Researcher: The target is a KTSC domain-containing protein from Bacteroidota: MDNMTTQLVTAVAASSDKGLEEGRQYLFSLQVSQEGIIRVITTDDIEVYYGSVHDFLVSWQKISSLGWANDKETFQKMLQELKGGQ

The starting antibody Fv, numbered sequentially along each chain, is: VH: EVQLVESGPALVKPTQTLTLTCSFSGFSLSDSVFLVSWIRQPPGKALEWLALIVSIGIIDYITYSSSLKTRLTISKDTSKSQVVLTMTNMDPVDTATYYCARVLFLHSVPGSYVDLWGRGTLVTVSS VL: QPVLTQPPSASGTPGQRVTISCSGSSSNIGRYSVSWYQQVPGTAPKLLIYGNNKRPSGVPDRFSGSKSATSASLAISGLQSEDEADYYCAAYDGSRDYSYVFGGGTKLTVL

Folding the sequences together gives this model.
């Protein structure tokens, strides 16, 4: 995670590719580079890259944004609050 | 019902900037995801994709046709339920009907498609 | 030259079956699903087929779509005079140009 805006997202994997289980709901961070590359990191430490927003959108269903942060510390606080509510 | 309505000038002079607005009503967005595209059609010619705006949460992702990207700007005004397209340095070859459109995605047979078209607005570029 | 190639015209008589081809490449039709649009002259296009072969609500089952490798086909059986229109195929193109691409269109005449 760099100093770009990071969204916290829940979504359902649409395929079993790239270490994901089709139909499983994941909680992940979502970042987009200036070149349009999409980086996904799940709470299970699965890291996936997509060449475009289009490729991201065909790969994930039921996308819901839970929050966002512009820095690493704010993002980690948000993530810890979600884990702590278990 | 969901509706998309384009508005803007019917006549533009060469070199002027075109501003088009897509207004949507009855629009029930899926949670956190919103997609609108602009497509044009010169009289008697094929459809041409111009731009796509994708909103995921509060963040917008924008793509432009590579041949036109230096002339295009797309933005969204959530409070007015509008998407705005700006195209600079208009020329007579840009005379076309301009459509805004809602885009949906498929996952098992991956791809995208336009499920809803606006009525279109004819823009004539003439001295 | 459009990225997706369609015949510029097609024709048939009422009751017959007509097919319209759409030829693409591995970066578009070979990887992503095809959609088809019907455009009656003077009106906006309307979705006819999506996901290669799926019909939205309100589209009669005499319209069908198929895809093989990098080509797609629209078939219209039981041709009716109201089917006279322009037909466009489309798909996302995943090449470095990152564009949604349309065919050049096919003008269908019902004789």
């Amino acid at each position: 995670m760099d100093n770009m805006t990071t969204q916290l997202v829940t979504a359902v994997a649409a395929s079993s590719d790239k270490g994901l289980e089709e139909g499983r709901q994941y909680l992940f961070s979502l970042q987009v580079s200036q070149e349009g590359i999409i980086r996904v990191i799940t709470t299970d430490d699965i890291e996936v890259y997509y060449g475009s927003v289009h490729d991201f959108l065909v790969s994930w269903q039921k996308i819901s944004s839970l929050g966002w942060a512009n820095d690493k510390e704010t993002f980690q606080k948000m993530l810890q609050e979600l884990k702590g509510g278990q | 019902e969901v509706q998309l309505v384009e508005s803007g000038p019917a006549l533009v002079k060469p070199t002027q900037t075109l501003t088009l607005t897509c207004s949507f009503s009855g629009f029930s967005l899926s949670d956190s995801v919103f997609l609108v595209s602009w497509i044009r059609q010169p009289p008697g010619k094929a459809l041409e994709w111009l731009a796509l705006i994708v909103s995921i949460g509060i963040i917008d992702y924008i793509t432009y046709s590579s041949s036109l990207k230096t002339r295009l700007t797309i933005s969204k005004d959530t409070s007015k339920s509008q998407v705005v397209l700006t195209m600079t340095n208009m020329d007579p070859v840009d005379t076309a009907t301009y459509y805004c459109a809602r885009v949906l995605f498929l996952h098992s047979v991956p791809g995208s498609y336009v499920d809803l078209w606006g009525r279109g607005t004819l823009v004539t570029v003439s001295s | 030259q459009p990225v997706l190639t369609q015949p510029p015209s097609a024709s048939g008589t009422p009751g017959q079956r007509v097919t319209i081809s759409c030829s693409g490449s591995s970066s578009n039709i070979g990887r992503y699903s095809v959609s088809w649009y019907q455009q009656v002259p003077g009106t906006a296009p309307k979705l006819l087929i999506y996901g290669n072969n799926k019909r939205p609500s309100g589209v009669p089952d005499r319209f069908s779509g198929s895809k093989s490798a990098t080509s797609a086909s629209l078939a219209i059986s039981g041709l009716q005079s109201e089917d006279e229109a322009d037909y466009y195929c489309a798909a996302y193109d995943g090449s470095r140009d990152y564009s949604y691409v349309f065919g050049g269109g096919t003008k269908l005449t019902v004789l």

Modeller: All structures and shifts in binding here are computed, and none is confirmed by measurement.

Researcher: With H: and L: marking antibody residues and target residues unprefixed, true or false: H:Asp31 to Ser, H:Pro110 to Lys and L:Arg31 to Ser together favor binding.

Modeller: False; predicted binding is about the same. L:Arg31 gives up its salt bridge to Asp55, H:Lys110 only grazes Val58 where proline packed, and H:Asp31 had little contact to lose. The salt bridge seems dispensable in this combination. The starting design remains the parent.

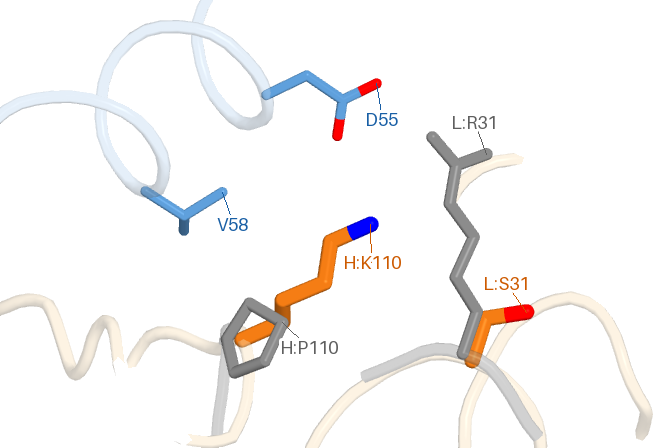
H:Pro110 to Lys and L:Arg31 to Ser near Val58 and Asp55, with old side chains gray, new ones orange and target residues blue. Throughout, dashed lines are the polar contacts of just the one model drawn; the description keeps to bonds found in a majority of the models.

Researcher: Estimate whether H:Asp31 to Ile, H:Tyr61 to Pro and L:Tyr92 to Trp improve, impair or maintain binding.

Modeller: They likely maintain predicted binding, in a shifted pose. H:61, in CDR-H2, trades Val32 and Val53 for Ile38 and Phe56. L:Trp92 loses the tyrosine's hydrogen bond to Ser52 but keeps His54 and reaches Leu57, while H:Ile31 has no lasting contact. New hydrophobic packing may offset the losses. The parent stays.

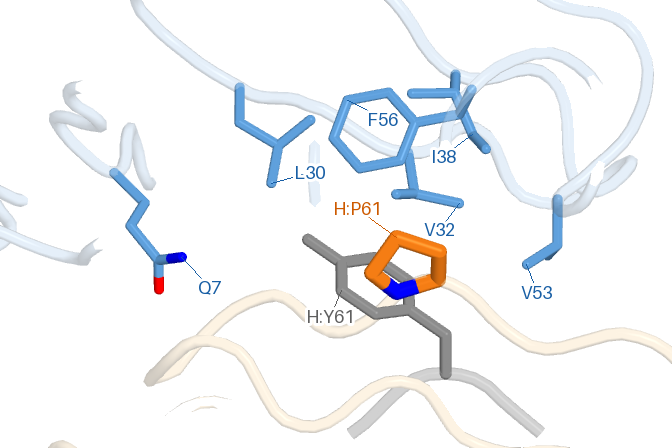
H:Tyr61 to Pro among Val32, Ile38, Val53 and Phe56.

Researcher: Is binding enhanced by H:Ile58 to Phe, H:Pro110 to Leu and L:Tyr92 to Val?

Modeller: No, it is predicted to be greatly diminished, and we keep the parent. The original residues touch Trp68, Val58, and Ser52 with His54, respectively. Valine cannot supply the hydrogen bond to Ser52, but the mutant has no reliable placement, so no single change can be blamed.

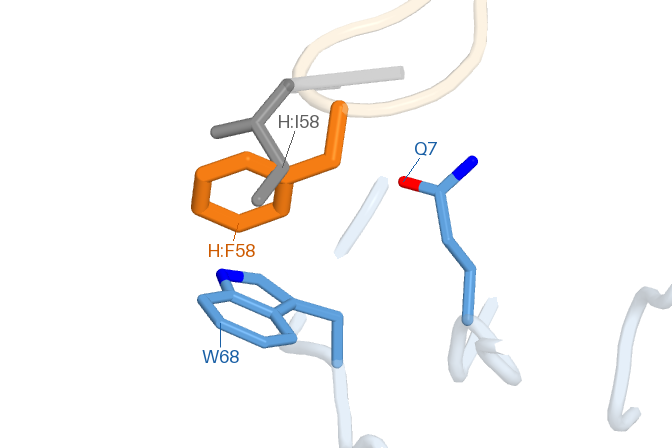
H:Ile58 to Phe near Gln7 and Trp68, with the mutant overlaid on the parent's pose.

Researcher: Should a mutant with H:Ser32 to Asn, H:His107 to Asn and L:Tyr92 to Asn bind worse than the parent?

Modeller: Yes, far worse in the prediction, so it is dropped. In the parent, H:His107 of CDR-H3 rests against Ala14, Val58 and Gln61 and hydrogen-bonds to the backbone of Leu57 and Trp60. H:Ser32 bonds to the backbone of Ser65. Asparagine may be a poor substitute for the two rings, though the mutant's pose is too uncertain to tell.

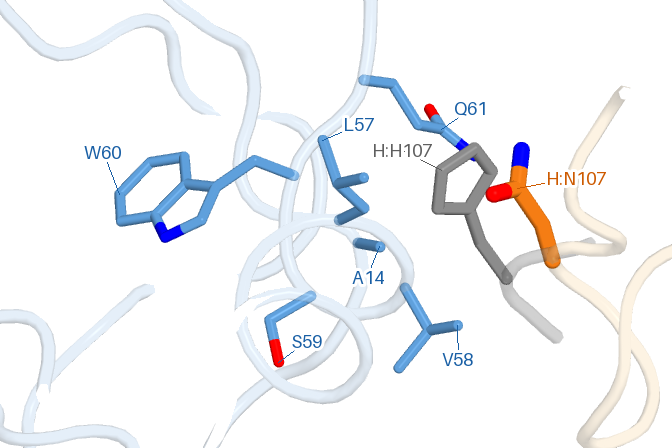
H:His107 to Asn beside Ala14, Leu57, Val58, Trp60 and Gln61.

Researcher: Classify H:Ile56 to Arg, H:Gly57 to Pro and L:Arg31 to Tyr: enhancing, neutral or detrimental?

Modeller: Strongly detrimental, as modelled, and not retained. H:Ile56 normally lies against Phe56, its backbone bonded to Gln7. Arginine could put charge into that hydrophobic spot, proline could distort the loop, and tyrosine cannot form the Asp55 salt bridge. Without a dependable pose, these remain inferences.

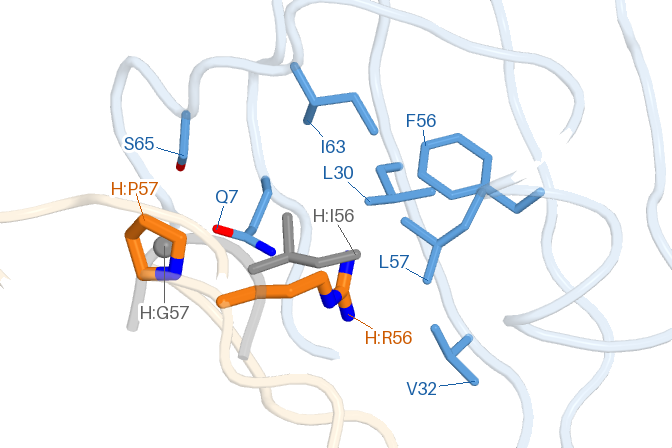
H:Ile56 to Arg and H:Gly57 to Pro, superimposed on the parent's pose near Gln7, Phe56 and Ser65.

Researcher: Say we introduce H:Gly111 to Lys, H:Ser112 to Lys and L:Tyr92 to Arg. Gain, loss or no real change?

Modeller: A large predicted loss, leaving the parent in place. All three positions border His54, to which H:Ser112 hydrogen-bonds. Long, positively charged side chains may crowd and repel one another there, but no convincing complex emerges to show it.

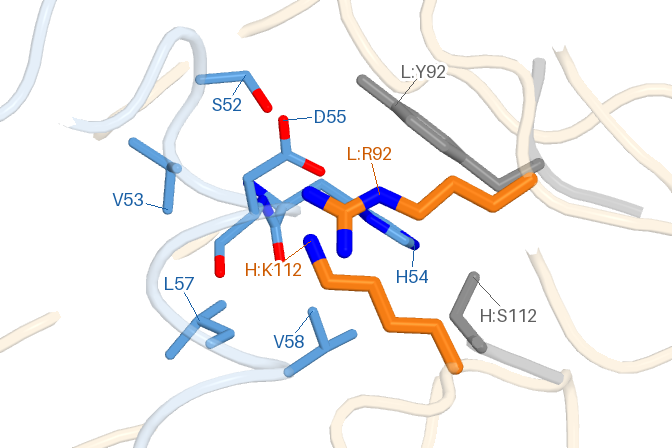
L:Tyr92 to Arg and H:Ser112 to Lys, overlaid on the parent's pose around Ser52, His54 and Asp55.

Researcher: True or false: H:Asp31 to Ser, H:Ile58 to Gly and H:Ser108 to Glu favor binding.

Modeller: True, by the prediction, and this mutant becomes the parent. The contacts don't explain it: none of the new residues touches the target steadily, H:58 leaves Trp68, and H:Ser32 stops packing against Ser64. Glycine may let CDR-H2 settle more comfortably, but the three changes share the credit.

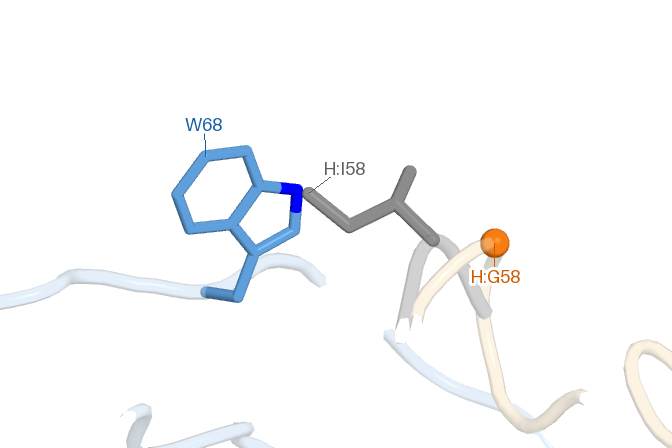
H:Ile58 to Gly next to Trp68.

Researcher: Does H:Ser112 to Leu improve, impair or maintain binding?

Modeller: It likely impairs predicted binding, so serine stays. Leucine touches His54 but cannot replace the hydroxyl's hydrogen bond, and H:Phe105 loses its own contact with that histidine. Nonpolar bulk seems a poor exchange for a small polar partner.

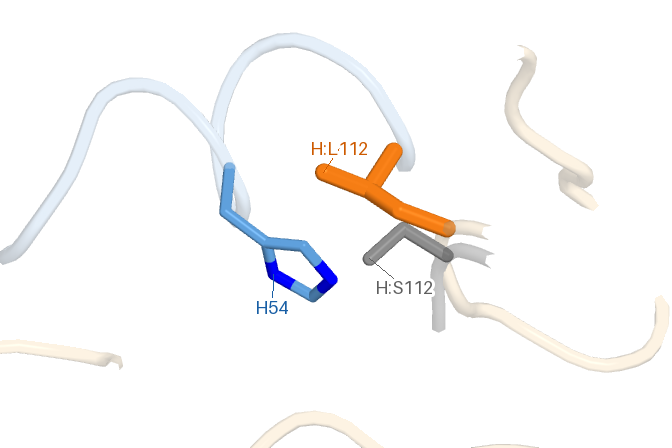
H:Ser112 to Leu beside His54.

Researcher: Is binding enhanced by H:Ser112 to Gly?

Modeller: No, the model has it sharply diminished, and the parent stands. The His54 bond disappears, H:His107 loses its hold on Val58 and the Leu57 backbone, and H:Ile56 leaves Leu30. Since a smaller residue also does poorly, serine probably matters for its hydroxyl and perhaps for steadying CDR-H3.

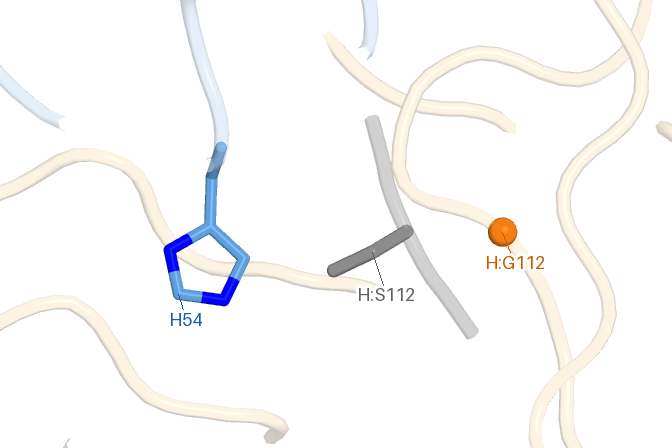
H:Ser112 to Gly beside His54.

Researcher: Should H:Gly58 to Ile, H:Pro110 to Lys and L:Ser33 to Gly bind worse than the parent?

Modeller: No, they are expected to bind about the same, and are not adopted. H:Ile58 regains Trp68 and makes a backbone hydrogen bond to Gln7. H:Lys110 keeps Val58 and adds a backbone bond to His54, while L:33 stays out of contact. Losses elsewhere, including H:Leu35 against Leu57 and H:Ile56 against Leu30, may cancel these gains.

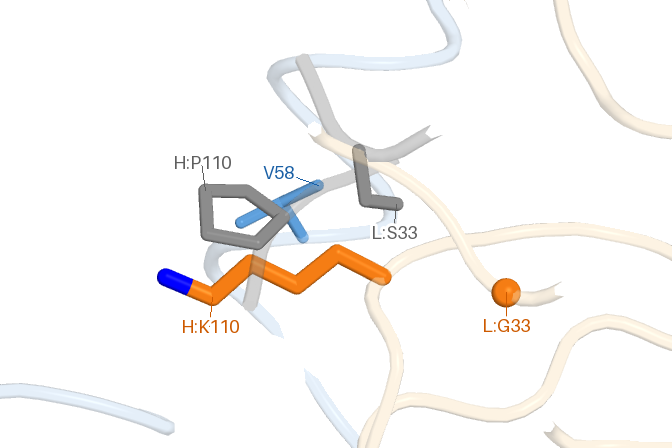
H:Pro110 to Lys and L:Ser33 to Gly, with Val58 drawn.

Researcher: Classify H:Phe105 to Arg, H:Leu106 to Phe and H:Ser112 to Asn: enhancing, neutral or detrimental?

Modeller: Detrimental to predicted affinity, so none carries forward. Phenylalanine at H:105 covers His54, Leu57 and Val58 on the target helix, whereas arginine keeps only Leu57. H:Phe106 finds no partner, H:Asn112 loses the His54 bond, and H:His107 slips from Ala14, Leu57 and Val58. Losing that serine could account for much of this.

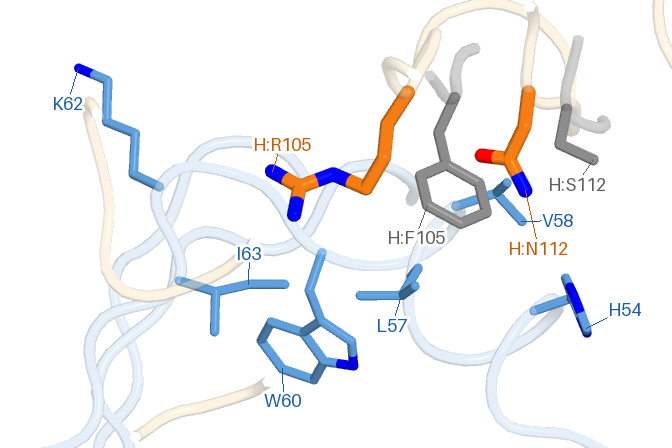
H:Phe105 to Arg and H:Ser112 to Asn near His54, Leu57 and Val58.

Researcher: Say we make H:Phe105 to Thr alone. Gain, loss or no real change?

Modeller: A predicted gain, making this the new parent. Threonine keeps Val58 and gives up His54 and Leu57, so extra contact is not the reason. A compact, branched side chain may fit between CDR-H3 and the helix with less strain than the ring.

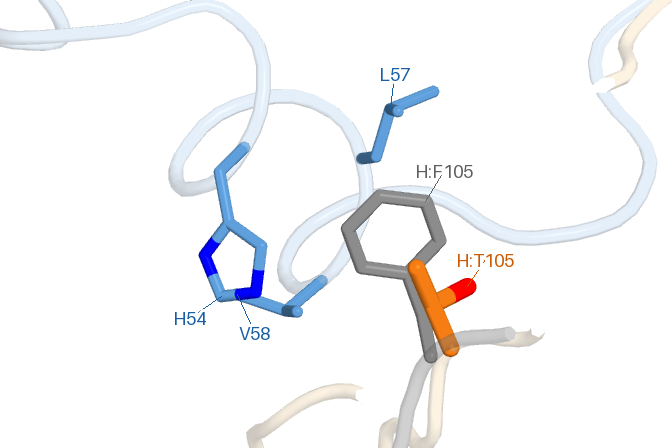
H:Phe105 to Thr facing His54, Leu57 and Val58.

Researcher: True or false: H:Gly58 to Ile on its own favors binding.

Modeller: False; it is computed to disfavor binding, and glycine stays. Isoleucine restores packing against Trp68, yet that apparently does not pay for its effect on the loop's shape or freedom. This suggests glycine contributed to the earlier three-change gain.

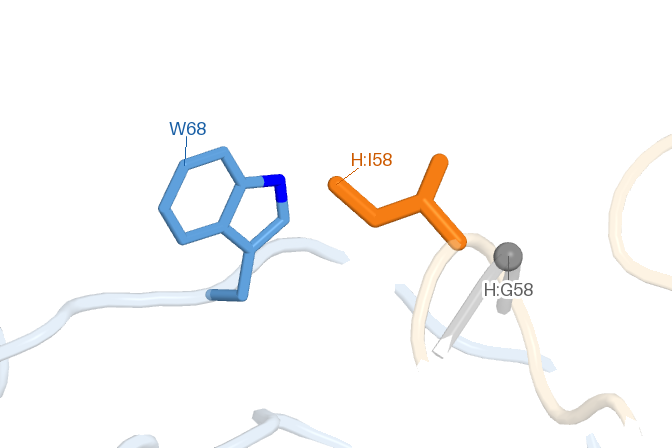
H:Gly58 to Ile next to Trp68.

Researcher: Estimate whether L:Tyr98 to Phe improves, impairs or maintains binding.

Modeller: It likely maintains predicted binding, and the parent is unchanged. This CDR-L3 tyrosine leans on Gly51 and Ser52, while phenylalanine, lacking the hydroxyl, makes no persistent contact. That edge of the interface seems to contribute little.

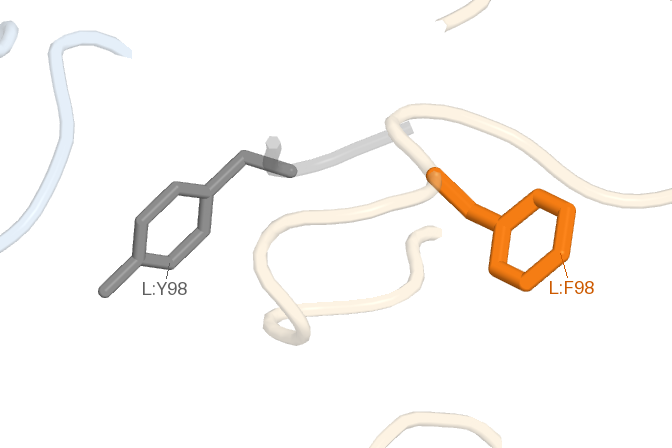
L:Tyr98 to Phe, with the parent overlaid on the mutant's pose and no target residue close enough to draw.

Researcher: Is binding enhanced by H:Val109 to Thr?

Modeller: No, it is essentially unaltered in the model, so valine stays. The two side chains have similar shapes, and neither engages the target from this part of CDR-H3.

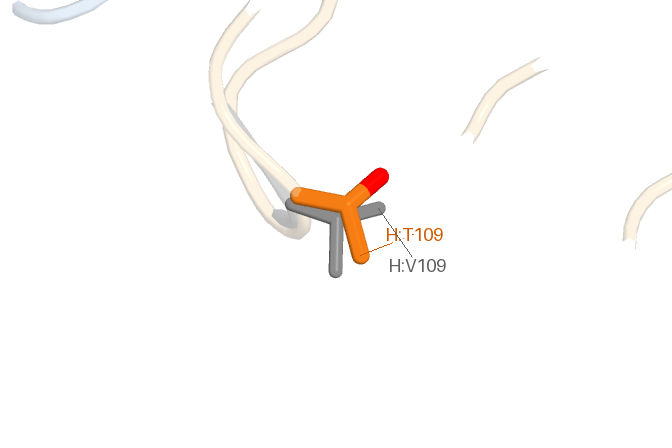
H:Val109 to Thr, with no target residue near enough to show.

Researcher: Should H:Gly58 to Ile, H:Thr105 to Phe and L:Ser33 to Gly bind worse than the parent?

Modeller: Yes, the prediction is far worse, and we keep the parent. H:Ile58 reaches Gln7 and Trp68, H:Phe105 again covers His54, Leu57 and Val58, and L:Gly33 makes no steady contact. Meanwhile H:Val54 loses Leu57, H:Ile56 loses Leu30 and H:Ile59 loses Trp68. The bulkier residues may displace their neighbors, consistent with the single changes at H:58 and H:105.

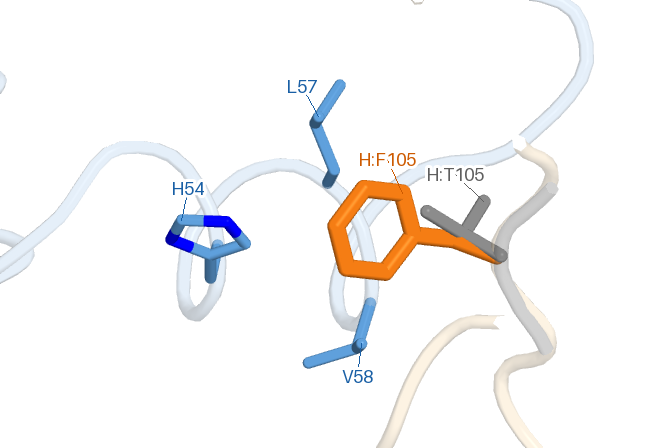
H:Thr105 to Phe facing His54, Leu57 and Val58.

Researcher: Classify H:Ser112 to Met: enhancing, neutral or detrimental?

Modeller: Detrimental, as computed, so it is not kept. Like leucine, methionine replaces the hydrogen bond to His54 with packing, and its flexibility apparently cannot make up for the missing hydroxyl.

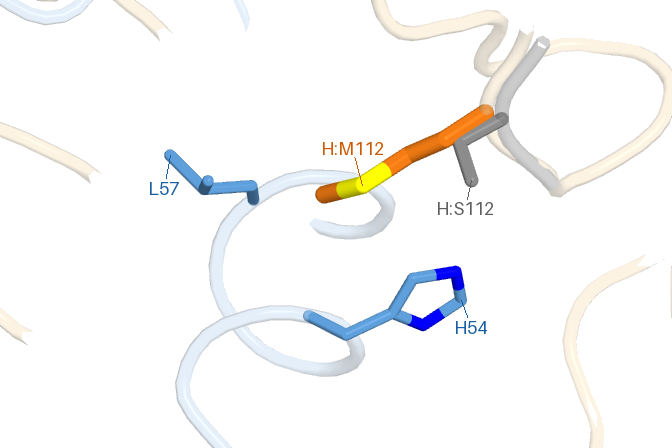
H:Ser112 to Met near His54 and Leu57.

Researcher: Which design is best overall?

Modeller: The one carrying H:Asp31 to Ser, H:Ile58 to Gly, H:Phe105 to Thr and H:Ser108 to Glu. It is predicted to bind far better than the start, with moderate confidence in its interface: VH: EVQLVESGPALVKPTQTLTLTCSFSGFSLSSSVFLVSWIRQPPGKALEWLALIVSIGGIDYITYSSSLKTRLTISKDTSKSQVVLTMTNMDPVDTATYYCARVLTLHEVPGSYVDLWGRGTLVTVSS VL: QPVLTQPPSASGTPGQRVTISCSGSSSNIGRYSVSWYQQVPGTAPKLLIYGNNKRPSGVPDRFSGSKSATSASLAISGLQSEDEADYYCAAYDGSRDYSYVFGGGTKLTVL

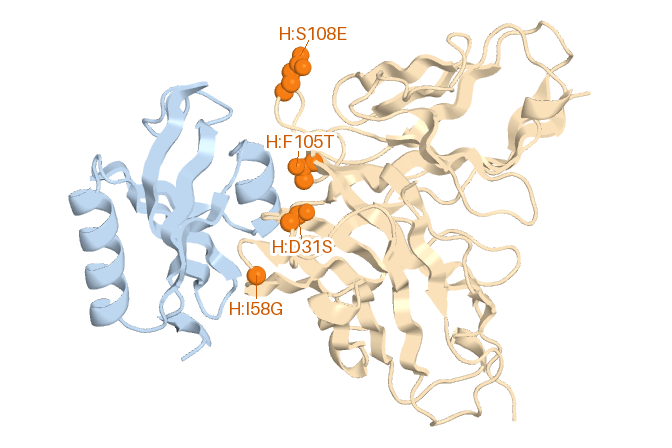
The whole final complex, with the target pale blue, the binder pale orange and side chains that differ from the start as orange spheres.

Researcher: What does this target want from a binder?

Modeller: The predictions favor a close, uncrowded fit around the helix running from Val53 to Ser59. His54 prefers the small hydroxyl of H:Ser112, with L:Tyr32 and L:Tyr92 packed alongside. Val58 is met by compact H:Thr105, H:Pro110 and H:His107, which also bonds to the Leu57 and Trp60 backbone. Hydrophobic H:Leu35, H:Val54, H:Ile56 and H:Tyr61 cover the patch formed by Leu30, Val32, Val53, Phe56 and Leu57. Glycine is preferred to isoleucine at H:58, leaving Trp68 to H:Ile59. Many of these contacts were never changed in isolation, so their individual worth is uncertain.

The models tolerate modest changes at L:98 and H:109, and losing the Asp55 salt bridge in one combination. They argue against replacing H:Ser112, restoring bulk at H:58 or H:105 just to add contact, and, more tentatively, putting positive charges around His54 or against Phe56.